Mutating an antibody Fv against a PilZ domain-containing protein

The target is a PilZ domain-containing protein from Massilia, possibly just one domain of it: MTVEQRNSLRRVIKTKALLALDGRGTDSGRTTDVGMDGLGINFPDPVDAGRPGYVRFTVLMEGQPSVVTARVKTQYCIFSQGEFKVGLQFMDLDQSASVVISRYLR

The starting Fv, with heavy chain (HC) and light chain (LC) each numbered sequentially: VH: QVQLQQSGAELMNPGASVKISCKSTGYSFTSYFIEWVKQRPGHGLEWMGEIIVSSGIVNHNEKFKGKAIFTADASSNTAYMELSSLTSEDSAVYYCARLDLGPFDYLEYWGQGTLVTVSA VL: DVLMTQTPLSLPVSLGDQASISCRSSQTSLNSDVYIDVEWYLQKPGQSPKLLIYKNSNRFSGVPDRVSGSGSGTDFTLKISRVEAEDLGVYYCFQIGVFPFTFGGGTKLEIK

The predicted pose of the binder on its target:
């Protein structure tokens, strides 16, 4: 699956993110885009595709920084322009995360 | 088992600075946040901010920006909070607590607290 | 900031009574529809706070069944069905969904 095969609306989001992959630990990065189905993140280091984990990132709407934590799975990792672009699939969004993301996408 | 051990009580003069430590044992310090919480006598709990030891990323309560500086040393599994320009309003117990990244953002592990007393 | 307002501030009880503590989150003018989950902590004299409830209603490991949480949206409640001596102390609600994270003002559960 490639970035072009996304099933939902995406919006640019540039905020700090923390990704904690099962069995690997934690990396910090910057988000690129978000939709109801997933999140793009730039990292300095590569990650394996197909690995589950958790992501935490901030959604800033009208000056209020809402915190989203979600269960994710890595879908792809592409080296581009000196960093790794990682696609994350949301595996399970709780109600608070769903509301925040859907509001951001409006 | 995860344990957070804080540095001991401090008696400080107004205008001085103090640095409080929070040492984590029982886990890799690279996977979670250290949260700092203030409790003044007769007042409740107040979140001051957090730090990720592995990256040095800080999220702070803007109320404490310029008052508190969060740092960490991953090699010693220790987080620090430095308070500057101390006044009597800084007299409080300061807690560190651990926030694990996961589906549940809760504070399971707390340090024992560090009492800071600023004279008159 | 999201203000967490607890009531009552002091709750005198007899052992065996039911206790009920309320926590209400403010709505900001910027994000009135944001869902906030609440946690509950108990602090006994001279001790660090201890987690009781997370995500409104889930009991943390080792928390007895007589302690329960409920609510959603802006209104949240902690209930103790039969107060025991070990339940005495100060209860705090806490939100961790919006920066800055904020505690309620506390409710002291004490013997009358």

All structures and binding effects described here were computed, and none were measured.

The first candidate carried HC D105R, in CDR-H3, where the aspartate had hydrogen-bonded to T69 on a target strand. Predicted affinity rose, making this the current lead. The arginine packed against T69 instead, HC I57 picked up the target's L18, and LC F101 lost its hold on the target's V67. Arginine's longer side chain may have suited the spot because it can lie along a strand's surface.

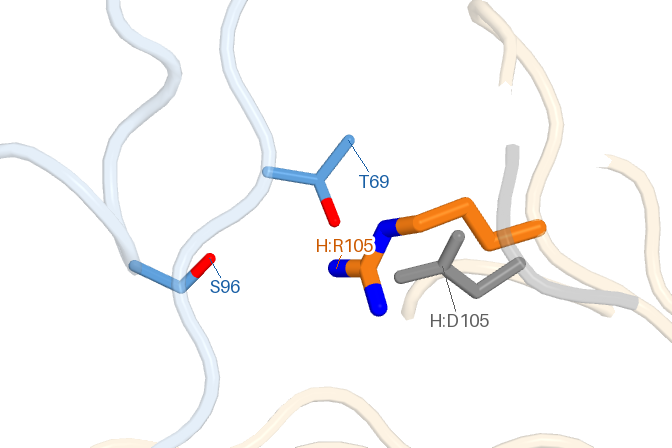
HC D105R with the old side chain in gray, the new one in orange, and target residues T69 and S96 in blue. Only one of the repeated predictions is pictured each time, with dashes for its possible hydrogen bonds; only those that persist from model to model count as bonds in the text.

Next came LC D33N, in CDR-L1, at an aspartate that rested against the target's helical R103. Predicted affinity held about steady, and the lead stayed. The asparagine only grazed R103, while HC V58 and HC N59 gained hydrogen bonds to the target's K16. Either the negative charge mattered little, or these changes offset each other.

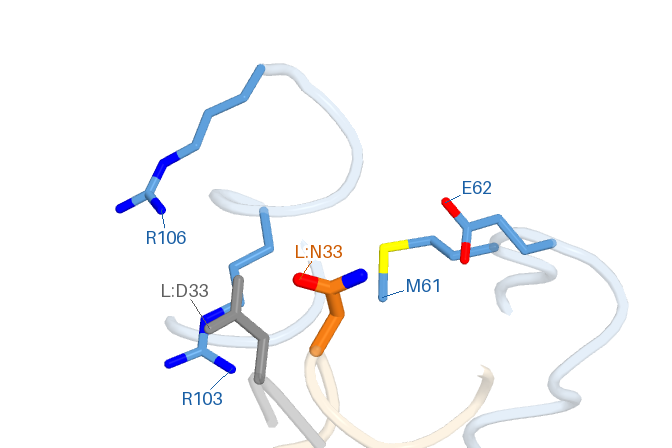
LC D33N with target residues M61, E62, R103 and R106.

LC Y35K replaced a CDR-L1 tyrosine that lay across Q95, S96 and V99 on a target helix. The mutation was predicted to be severely damaging, and no reliable binding arrangement emerged. A broad aromatic ring can cover several turns' worth of neighboring side chains, and a thin, charged lysine was probably a poor substitute.

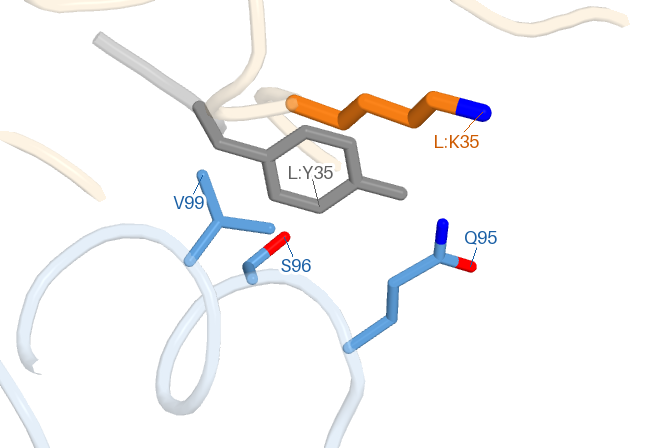
LC Y35K with target residues Q95, S96 and V99.

HC G102V added a side chain in CDR-H3, where glycine had only brushed the target's Y54 and T69. Predicted affinity fell sharply. The valine did pack against Y54, but LC Y35 lost contact with the target's S96. The loop may have needed glycine's small size or backbone freedom more than any extra packing.

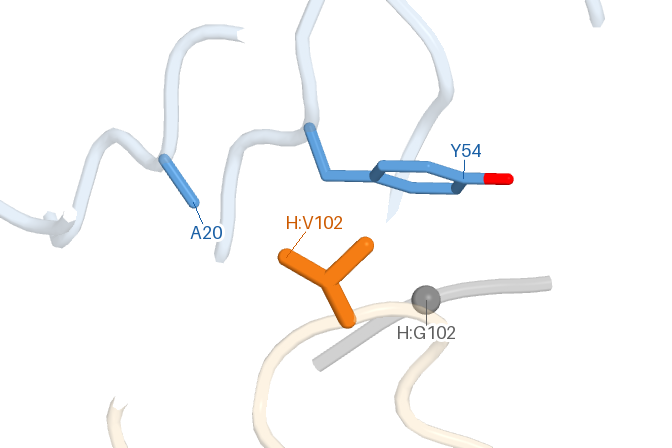
HC G102V with target residues A20 and Y54.

LC D33V/Y35R changed both the aspartate against the target's R103 and the tyrosine over its Q95, S96 and V99. The pair was predicted to be damaging. Valine still packed on R103, and LC F101 regained the target's V67, but the arginine offered only a hydrogen bond from its own backbone to S96. Losing the ring was the likelier cause, given the lysine result, though the mutations were not separated.

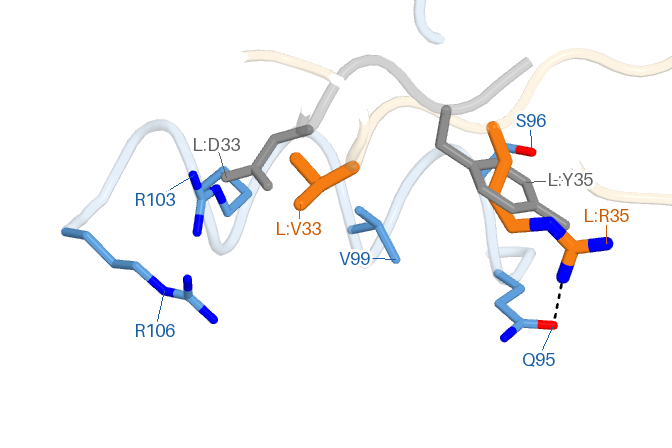
LC D33V/Y35R with target residues Q95, S96, V99, R103 and R106.

Another candidate combined HC N59S with LC F99Y. The CDR-H2 asparagine had skimmed the target's K16 and R56, while the CDR-L3 phenylalanine packed on its P65 and V67 and made a backbone-to-backbone hydrogen bond with P65. Predicted affinity fell. The serine made no lasting contact, yet the tyrosine kept the old interactions and added a hydrogen bond to R56, and LC F101 reached V67. The contacts did not explain the drop.

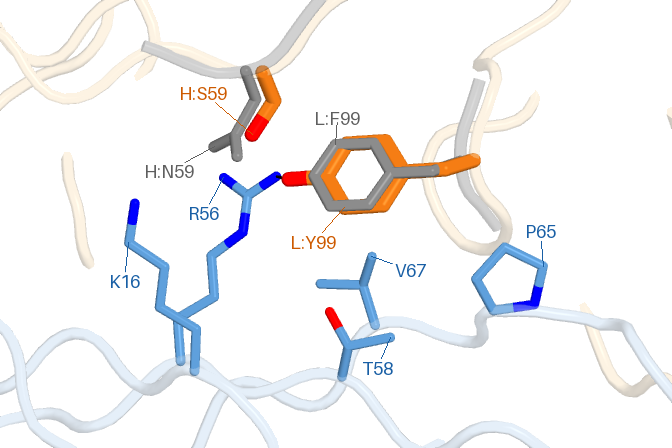
HC N59S and LC F99Y with target residues K16, R56, T58, P65 and V67.

HC P103D with LC Y35H altered the CDR-H3 proline lying against the target's Y54 and the tyrosine covering the helix. Predicted affinity plunged, and the complex could not be modelled with confidence. Aspartate put a charge where a rigid nonpolar ring had been, and histidine is smaller and more polar than tyrosine, so either could have been responsible.

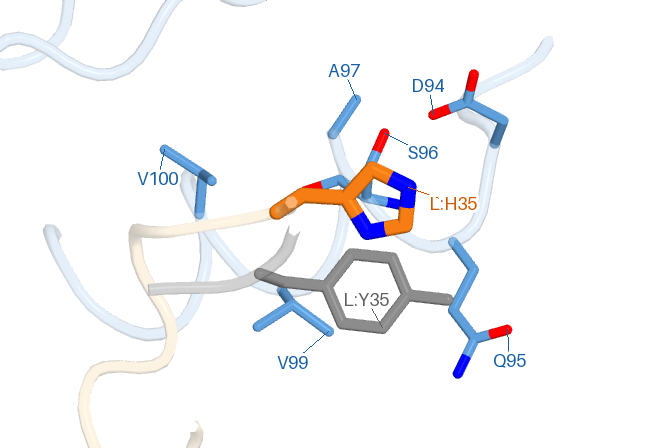
LC Y35H, overlaid on the earlier design's pose, with target residues Q95, S96, V99 and their neighbors.

HC R105L was paired with LC N31K. The arginine had packed on the target's T69, and the CDR-L1 asparagine had lightly touched its E62 and R103. This combination was predicted to be very damaging. Leucine scarcely reached T69 and lysine found no steady partner. Elsewhere, HC S54 bonded to the target's T26 backbone, HC I57 shifted from its L18 to K16, and HC L101 packed on L18. Losing arginine's reach may have hurt, but the lysine could share the blame.

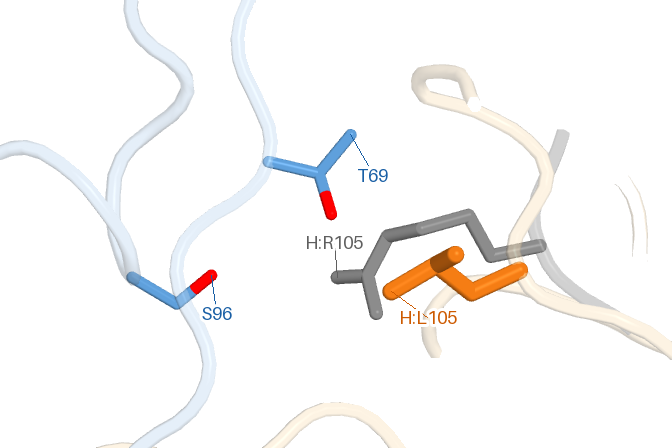
HC R105L with target residues T69 and S96.

The following candidate carried HC L99M and LC D37E/F99L. The CDR-H3 leucine had just touched the target's R56, the CDR-L1 aspartate had just touched its S96, and the phenylalanine had sat on its P65 and V67. Predicted affinity rose, and all three mutations entered the current lead.

Methionine and glutamate remained marginal contacts, while LC L99 preserved the packing and the backbone bond to P65, so an aromatic ring appeared unnecessary there. HC R105 moved from the target's T69 to V67, packing against it and hydrogen-bonding to its backbone, and HC N59 bonded to the target's K16. These conservative changes may have let the loops settle better, though none could be credited individually.

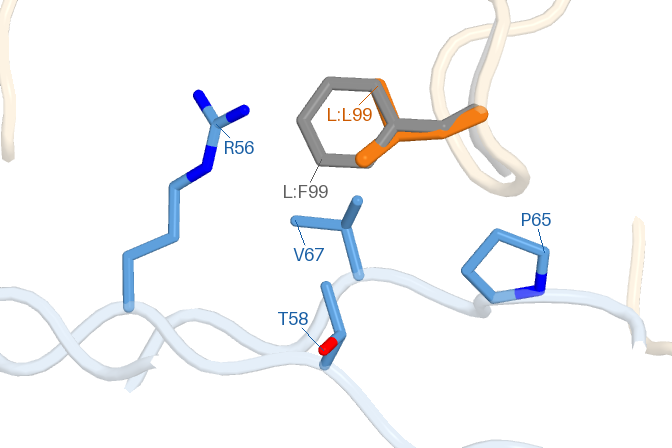
LC F99L with target residues R56, T58, P65 and V67.

HC E50Y/R105Q replaced the CDR-H2 glutamate that formed a salt bridge with the target's R56, along with the arginine now on its V67. A steep fall in predicted affinity followed, with no dependable model of the complex. Tyrosine cannot balance R56's charge, and glutamine is shorter than arginine and neutral. Either loss might have been enough.

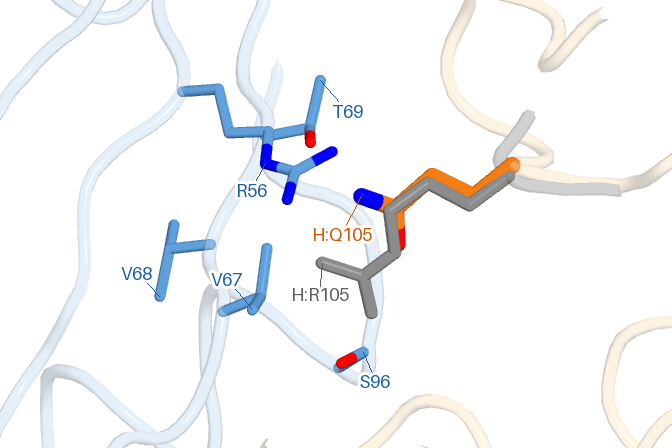
HC R105Q, overlaid on the earlier design's pose, with target residues R56, V67, V68, T69 and S96.

HC L101Y came with LC S29I/Y35L. The CDR-H3 leucine had packed on the target's A20 and Y54, the CDR-L1 serine had no regular partner, and the tyrosine covered the target's S96 and V99. The set was predicted to be highly damaging and gave no trustworthy pose. A larger ring may have crowded the strands, and leucine may have covered too little of the helix, but the individual effects were unknown.

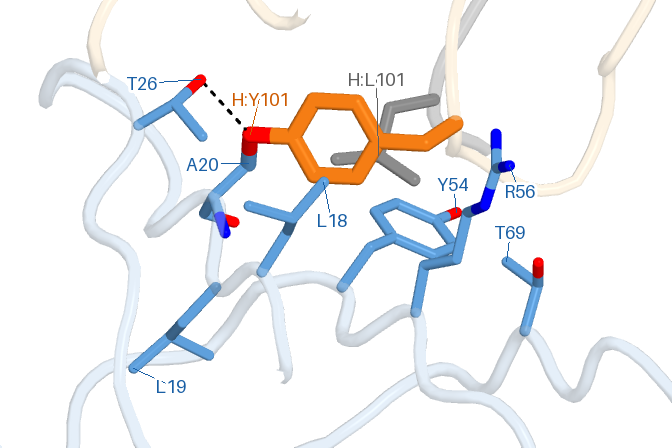
HC L101Y with target residues including L18, A20, Y54 and R56.

HC S55K with LC D33Y changed a CDR-H2 serine at the fringe of the target's T26 and an aspartate with mixed surroundings. In the current lead, that aspartate packed on the target's M61, bonded through its own backbone to R103 and formed a salt bridge with R106, but also lay near the negatively charged E62. The pair was predicted to be tolerated without a clear gain, so the lead was kept.

Lysine packed on T26 and bonded to its backbone, the new tyrosine rested on E62, and LC Y35 regained the target's Q95. However, the salt bridge disappeared, as did contacts from HC I57, HC N59 and LC N31. Gains and losses plausibly canceled.

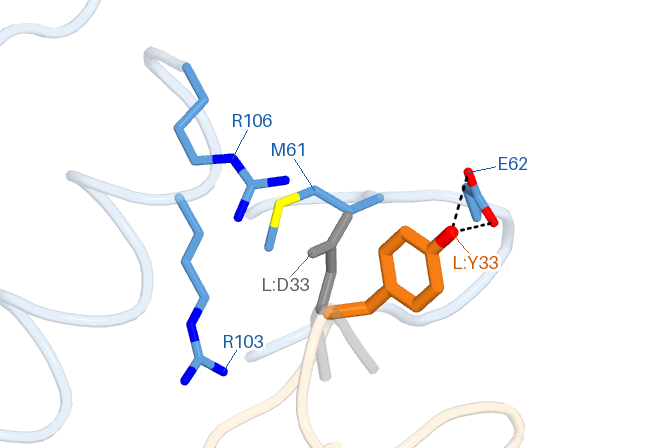
LC D33Y with target residues M61, E62, R103 and R106.

LC D33N then returned at that same aspartate, together with HC S31G, which removed a CDR-H1 serine hydrogen-bonded to the target's T26. Predicted affinity was essentially unchanged, and neither mutation was kept. Glycine barely reached T26, HC I52 and HC I57 lost packing, and HC R105 switched its hydrogen bond from the target's V67 to T69. The asparagine retained the backbone bond to R103 and both packed on and bonded to E62. Relieving the repulsion there may have compensated for losing the R106 salt bridge.

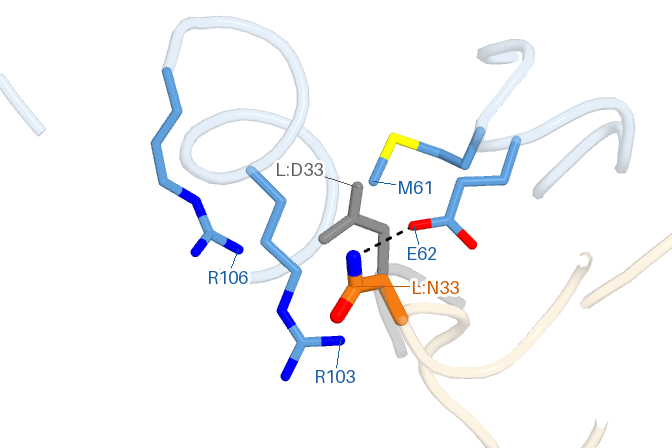
LC D33N with target residues M61, E62, R103 and R106.

HC F33W was tried with LC S29G/S32Y. The CDR-H1 phenylalanine had packed on the target's L18 and R56, while LC S29 lacked a steady contact and LC S32 grazed the target's R103. Predicted affinity dropped heavily, leaving no convincing bound structure. The added bulk of tryptophan or tyrosine may not have fitted, or glycine may have loosened CDR-L1.

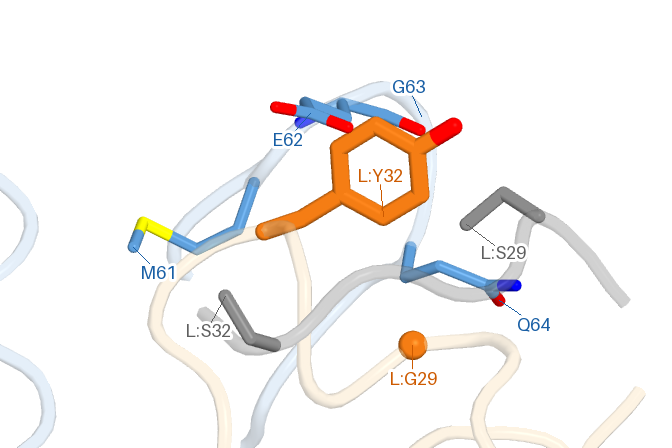
LC S29G/S32Y, overlaid on the earlier design's pose, with target residues M61, E62, G63 and Q64.

HC I52L was combined with LC G97N. The CDR-H2 isoleucine had packed on the target's L18 and T26, and the CDR-L3 glycine had made a backbone-to-backbone hydrogen bond with its V67. The pair was predicted to be advantageous and became the current lead. Both residues kept those contacts, and asparagine added a hydrogen bond to the target's S96. LC S29 also bonded to the target's E62, although HC I57 lost its packing and HC N59 and HC R105 lost hydrogen bonds. Linking strand and helix through one asparagine may have helped, but the leucine's share was not isolated.

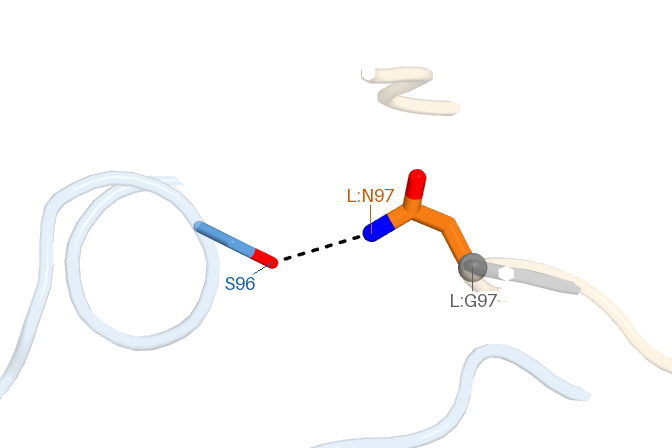
LC G97N with target residue S96.

That candidate was the best overall, with far higher predicted affinity than the start and a confidently modelled interface. It carried HC I52L/L99M/D105R and LC D37E/G97N/F99L.

Its sequence: VH: QVQLQQSGAELMNPGASVKISCKSTGYSFTSYFIEWVKQRPGHGLEWMGEILVSSGIVNHNEKFKGKAIFTADASSNTAYMELSSLTSEDSAVYYCARMDLGPFRYLEYWGQGTLVTVSA VL: DVLMTQTPLSLPVSLGDQASISCRSSQTSLNSDVYIEVEWYLQKPGQSPKLLIYKNSNRFSGVPDRVSGSGSGTDFTLKISRVEAEDLGVYYCFQINVLPFTFGGGTKLEIK

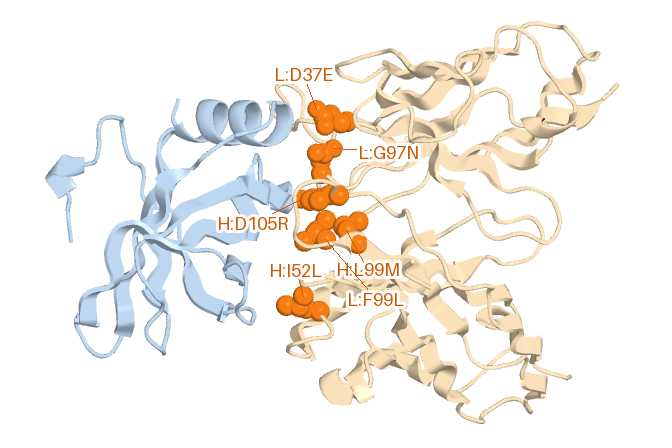
The final complex, with the target in pale blue, the binder in pale orange, and side chains that differ from the start as orange spheres.

The predictions favor a binder that covers the target's strands and the adjoining helix together. On the strands, that means nonpolar packing from HC F33, HC L52, HC L101 and HC P103 around the target's L18, Y54 and R56, with an acidic HC E50 facing R56. Along the target's P65 and V67, they favor backbone hydrogen bonds from LC L99 and LC N97, nonpolar side chains at LC 99 and LC 101, and a long arginine at HC 105, the only gain traced to a single mutation. The helix is best served by tyrosine at LC 35 over S96 and V99, with LC N97 bonding to S96 and LC K55 pairing with the nearby D94.

LC 33, between the target's E62 and its R103 and R106, appears forgiving and need not be charged. The predictions argue against replacing LC Y35 or putting valine in place of HC G102 and, less firmly because other mutations came along, against removing the charge at HC 50, shortening HC 105, adding a charge at HC 103, or enlarging HC 33 or HC 101.